Student: Which surface of the target does this nanobody cover? The target is an antibiotic biosynthesis monooxygenase from Hyphomicrobiales: MIALNVIYTVRDGHMDQVLYFLDLMKTFVIENEPDCLTYQVSRSRDDANTLLLYEVYRSDDAVTAHGNTPHFDSIIKKEVIPRLENRVRSTFDVVIG

The starting nanobody is: QVQLVESGGGLVQAGGSLRLSCAVSGRTSSIKKAGWFRQAPGKEREFVATILWSSGSTLYADSVKGRFTISRDTAKNMVFLQMNSLKIEDTALYYCAVGLKLNYGLDFGEEGYDYWGQGTQVTVSS

Computed backbone of the complex, before any changes:
């Protein structure tokens, strides 16, 4: 299993839009990506413009498939990423769990 | 089979406020989103606001952001539009709509919505 830890720094004034699109994205992920085991969006308690996306996939192939979905392109690439100041993605092997 | 009935429209002076209501009846368990659209005379119907039914996440047209608030009551199957700081340009027939599916990229367009009300008129005077 592969875990993704993605930190978004959201542009000032865009958080409501980013959260709308991430909520929409989660719905499509749950309905269309059975190999995505966890998709969770958390807001930083210390910085109101920072989000943590915690994602767990069954395999490397599932991570690749996620990035190639039509909903990834239409929601993440076209609506979310332009509203970010920064996006830092880290990948992990799940060793306990 | 879902039916929508809007109410709360009327005549208001510029700078004033109105609250629109939309009662949704029939097979309401399948609702995934609700929205408001508007049509001024001689113009195409345009997107105003949308809300995801379960989460309450909202999105607005740029022309109304900060002035209008969409909300819903999932227990009563109601959709609302609070309209503040009204402008003459907000004069239109306002439609409530619901969608039974979520479609990426279609929340702003009429294609994303399956059932529509008959509309309620909002007239903003100077």
């Amino acid at each position: 299993m592969i875990a993704l830890n993605v930190i978004y720094t959201v542009r000032d004034g865009h958080m409501d839009q980013v959260l709308y699109f991430l909520d929409l994205m989660k719905t499509f992920v749950i309905e269309n990506e059975p190999d995505c085991l966890t998709y969770q969006v958390s807001r930083s308690r210390d910085d109101a413009n920072t989000l943590l996306l915690y994602e767990v996939y069954r395999s490397d192939d599932a991570v690749t498939a996620h990035g190639n979905t039509p909903h990834f392109d239409s929601i993440i690439k076209k609506e979310v990423i332009p509203r970010l100041e920064n996006r830092v993605r880290s990948t992990f092997d799940v060793v306990i769990g | 089979q879902v039916q929508l009935v809007e109410s709360g429209g009327g005549l208001v002076q510029a700078g004033g406020s109105l609250r629109l209501s939309c009662a949704v009846s029939g097979r309401t368990s399948s609702i995934k989103k609700a929205g408001w659209f508007r049509q001024a005379p001689g113009k195409e119907r345009e997107f105003v606001a949308t809300i995801l039914w379960s989460s309450g996440s909202t999105l607005y047209a740029d022309s109304v952001k900060g002035r209008f608030t969409i909300s819903r009551d999932t227990a009563k199957n109601m959709v609302f539009l609070q309209m503040n700081s009204l402008k003459i340009e907000d004069t239109a027939l306002y439609y409530c709509a619901v969608g039974l599916k979520l479609n990426y990229g279609l929340d702003f367009g009429e294609e994303g919505y399956d059932y529509w009300g008959q509309g309620t008129q909002v007239t903003v005077s100077s």

Tutor: It covers a mostly helical face, where target Y20, F21, L24 and F28 form a hydrophobic strip beside acidic D23, with H71, S74 and I75 nearby. The nanobody meets it with CDR2 and CDR3, and its numbering here is sequential, with no antibody scheme. The structures are models, so every effect on binding is a prediction. Each step is compared with the reference, the best design so far.

Student: Is T50S+L52Y+S57D+N103I deleterious to binding?

Tutor: Yes, it is predicted to be severely so, with no reliable placement. In CDR2, T50 and L52 rest against target Y20, and S57 hydrogen-bonds to target D23; N103 in CDR3 only grazes target F28. Aspartate at 57 may repel D23, and tyrosine at 52 may crowd Y20.

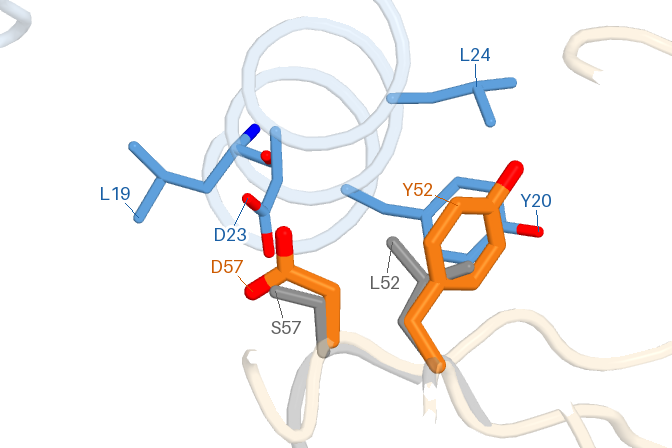
S57D and L52Y overlaid on the earlier pose near target Y20, D23 and L24, with old side chains gray, new ones orange and target residues blue. The close-ups each come from a single predicted structure, whose polar contacts are dashed; the description keeps to bonds found in a majority of the models.

Student: Assume T50Q+L59F+Y104L+F108L is introduced. Is binding predicted to drop?

Tutor: Yes, steeply, and the binder's position becomes uncertain. Binder T50, L59 and F108 normally cover the target's Y20–F21 region, while Y104 spans target F28, P70, H71, S74 and I75. Reshaping both patches may spoil the fit, but no mutation can be singled out.

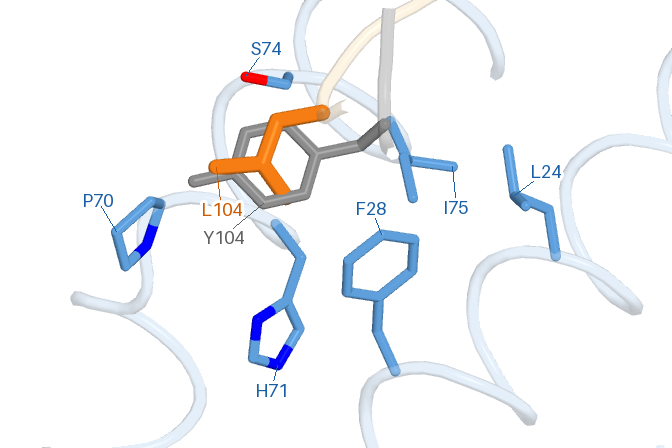
Y104L beside target F28, H71 and I75.

Student: Is binding preserved, improved or reduced following S55D+Y104V?

Tutor: Greatly reduced in the prediction, with no dependable complex. Binder S55 hydrogen-bonds to target D23, so aspartate would replace a donor with a like charge. Valine also changes how 104 meets target F28, and its share is unknown.

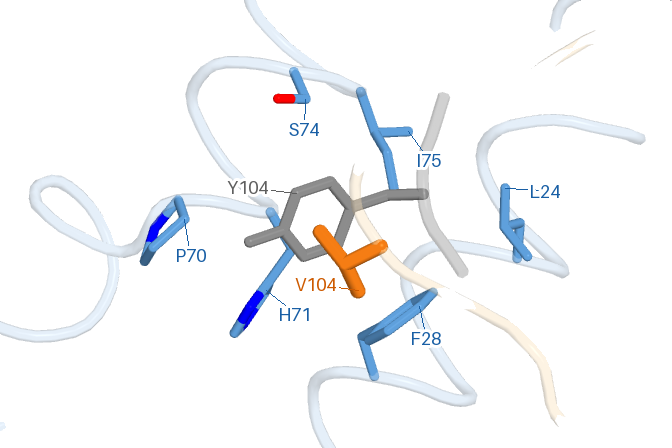
Y104V overlaid on the earlier pose near target F28, H71 and I75.

Student: Does L52K+L59D leave binding better or worse than the reference?

Tutor: Much worse, by prediction, and the docking is unresolved. Binder L52 lies against target Y20, D23 and L24, and L59 against Q17, Y20 and F21. Lysine might reach D23, but charging both leucines probably sacrifices hydrophobic cover.

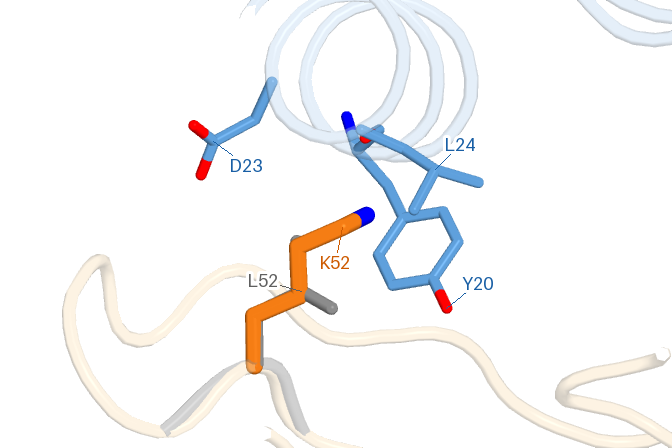
L52K overlaid on the earlier pose near target Y20, D23 and L24.

Student: For S57I+L59F, which direction does binding move?

Tutor: Sharply downward in the model, without a trustworthy pose. Isoleucine cannot keep the hydrogen bond from binder S57 to target D23, and phenylalanine may be too bulky beside target Y20 and F21. Either could be responsible.

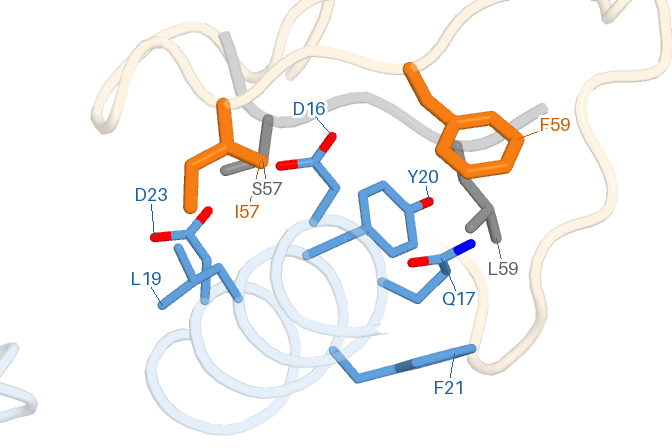
S57I and L59F near target Q17, Y20, F21 and D23.

Student: Is T50S+D107Q deleterious?

Tutor: No, it is predicted to be advantageous, and it becomes the reference. Binder D107 gives up its hydrogen bond to target Y20, while S50 gains one. Q107 settles against target F21 and L24, and framework K65 hydrogen-bonds to the backbone of target G13. A neutral residue plausibly suits the hydrophobic strip better than aspartate, though the two mutations share the credit.

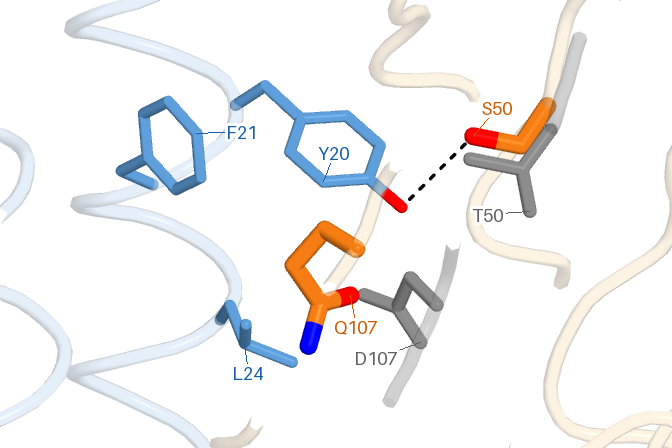
D107Q and T50S near target Y20, F21 and L24.

Student: With S50G+T58I, is binding predicted to drop?

Tutor: Yes, it is. Glycine loses the hydrogen bond from binder S50 to target Y20 and hardly reaches the ring, while CDR2 position 58 stays marginal to target D16 and Y20. Binder Q107 gains a hydrogen bond to Y20, apparently too little compensation.

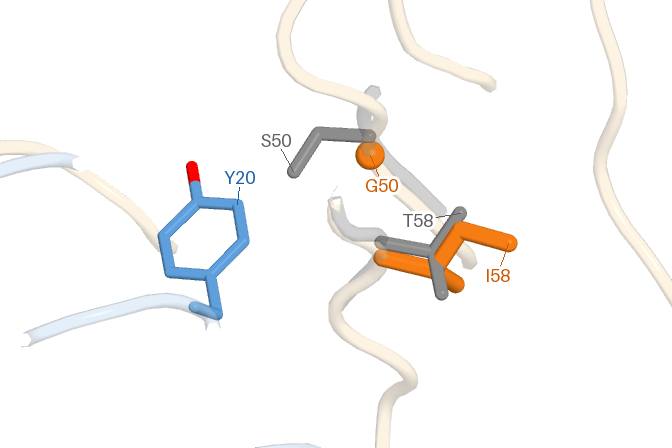
T58I and S50G near target Y20.

Student: After S50Y+L52V+S57Y+Y104W, is binding preserved, improved or reduced?

Tutor: The model has it heavily reduced, with no settled orientation. Tyrosines replace the small binder serines that hydrogen-bond to target Y20 and D23, valine shortens 52, and tryptophan enlarges 104. Crowding is plausible, but unconfirmed.

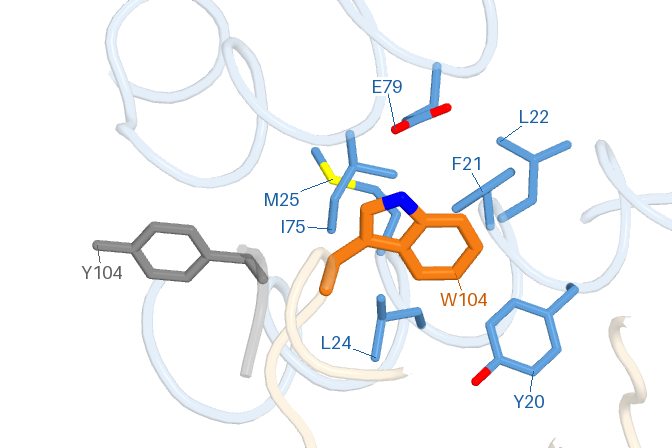
Y104W overlaid on the earlier pose near target F21, L24 and I75.

Student: Is L52I+S55Y better or worse than the reference?

Tutor: Predicted binding is far worse, and the placement is unreliable. Isoleucine branches closer to the backbone, which may alter the fit against target Y20 and L24. Tyrosine is probably too long to reproduce the bond from binder S55 to target D23.

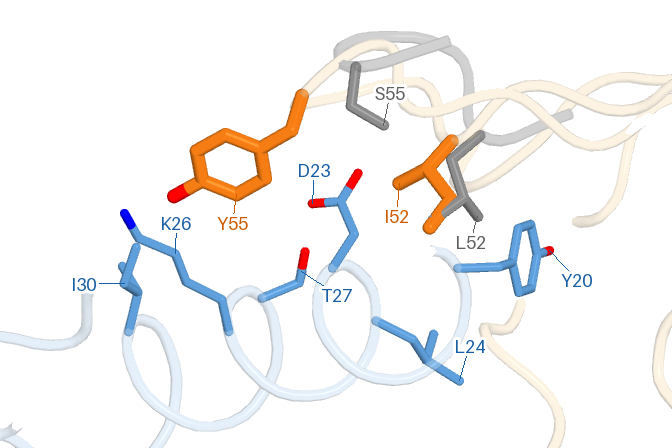
L52I and S55Y near target Y20, D23, L24 and T27.

Student: Which way does binding go for S50R+L52D?

Tutor: Far downward, as computed, with no credible complex. Arginine needs much more room than binder S50 beside target Y20. Aspartate at 52 would exchange hydrophobic contact for a negative charge next to target D23.

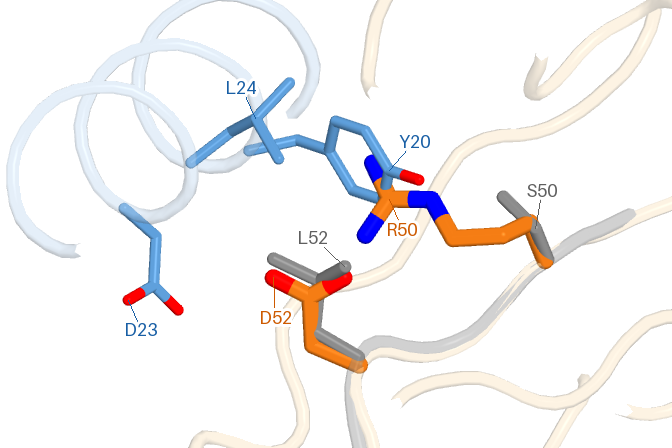
L52D and S50R overlaid on the earlier pose near target Y20, D23 and L24.

Student: Is Y104P deleterious?

Tutor: No, the prediction favors it, and it is carried forward. Proline keeps contact with target F28, H71, S74 and I75, losing P70, and binder Q107 gains contact and a hydrogen bond with target Y20. So 104 does not need an aromatic ring. Proline may stiffen CDR3 in a useful shape.

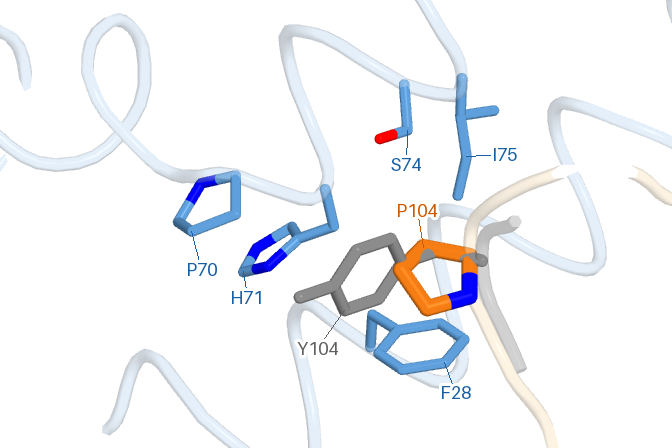
Y104P beside target F28, H71, S74 and I75.

Student: Suppose S50T+N103Y is added. Is binding predicted to drop?

Tutor: No, it is predicted to rise, giving a new reference. Binder 50 returns to threonine, trading its hydrogen bond to target Y20 for packing. Y103, like the asparagine, only brushes target L24 and F28. These contacts do not clearly explain the gain.

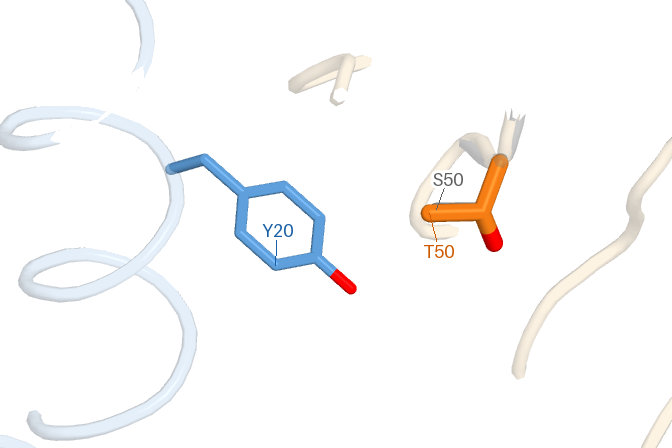
S50T beside target Y20.

Student: Does Q107V preserve, improve or reduce binding?

Tutor: It reduces predicted binding. Valine still touches target Y20 and F21, but loses L24 and the hydrogen bond to Y20. Glutamine's longer reach may matter more here than added hydrophobicity.

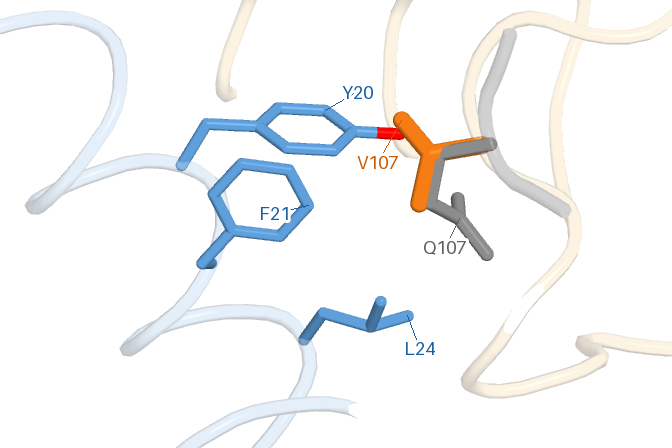
Q107V near target Y20, F21 and L24.

Student: Does L52M+S57R+G105D+F108R come out better or worse?

Tutor: Better in the prediction, so the whole set is kept. Binder M52 retains target Y20, D23 and L24. R57 loses serine's hydrogen bond to D23 but extends to target L19, and D105 remains at the fringe of target S74. R108 leaves target F21 for a salt bridge with E79, despite the nearby positive R83.

Arginines plausibly complement the target's acidic residues, though no mutation is isolated. Binder Q107 also loses its hydrogen bond to Y20, so that bond looks dispensable.

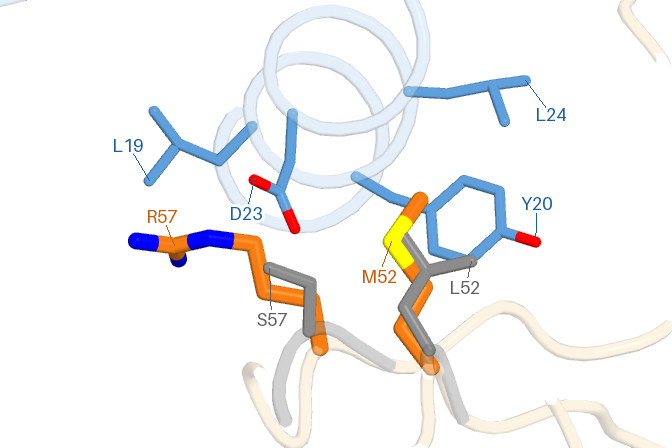
L52M and S57R near target L19, Y20, D23 and L24.

Student: What is the direction for M52R+T58P+Y103S+P104W?

Tutor: Downward, according to the model. Binder R52 adds a salt bridge to target D23 and a hydrogen bond to T27. W104 adds contact with target P70 and a backbone hydrogen bond to S74, and Q107 regains its bond to Y20. Positions 58 and 103 stay peripheral. The richer contacts do not explain the decline; moving prolines may disturb the loops.

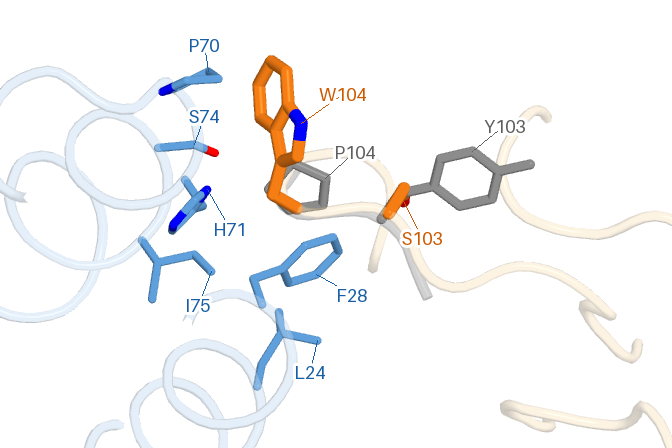
P104W and Y103S near target L24, F28, H71 and S74.

Student: Is S55A+D105S deleterious?

Tutor: Yes, the predicted loss is large. Alanine removes the hydrogen bond from binder S55 to target D23, and K65 loses its bond to target G13. A new salt bridge from R57 to D23 does not rescue it. Since S105 only skims target S74 and E79, the missing hydroxyl at 55 is the likelier cause, though not an isolated one.

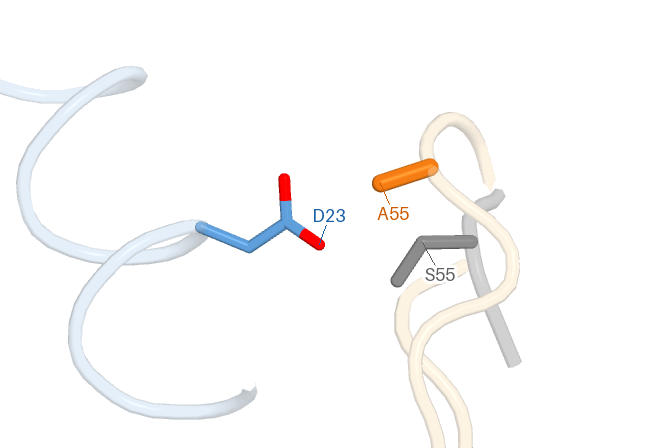
S55A beside target D23.

Student: Which design is best overall?

Tutor: The one carrying L52M+S57R+N103Y+Y104P+G105D+D107Q+F108R relative to the start. It is predicted to bind far better, with a confidently modeled interface: QVQLVESGGGLVQAGGSLRLSCAVSGRTSSIKKAGWFRQAPGKEREFVATIMWSSGRTLYADSVKGRFTISRDTAKNMVFLQMNSLKIEDTALYYCAVGLKLYPDLQRGEEGYDYWGQGTQVTVSS

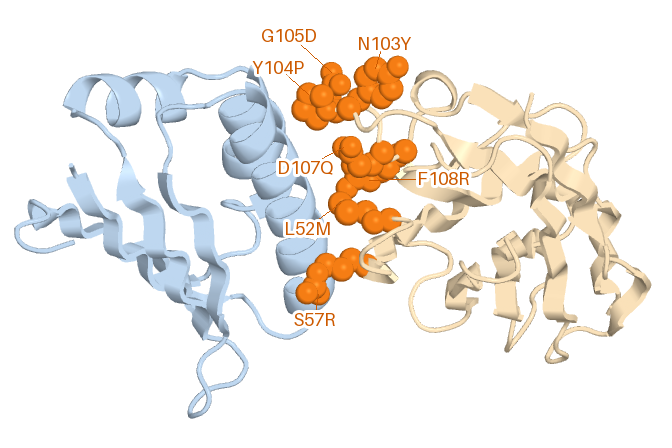
The final complex, with the target pale blue, the binder pale orange and side chains that differ from the start as orange spheres.

Student: What does this target want from a binder?

Tutor: The predictions favor covering target Y20, F21 and L24 with a small threonine at binder 50, hydrophobic methionine and leucine at 52 and 59, and a long, neutral glutamine at 107. Binder L102 and a compact proline at 104 continue that cover over target F28. Around the edges, they favor serine at 55 bonding to target D23, arginine at 57 alongside it, arginine at 108 pairing with target E79, and K65 reaching the G13 backbone.

They disfavor shortening 107 to valine. With less certainty, because these mutations come in groups, they also disfavor acidic residues facing D23, bulky ones at 50, charge at 52, and replacing S55 or L59. Extra contacts alone do not ensure better predicted binding.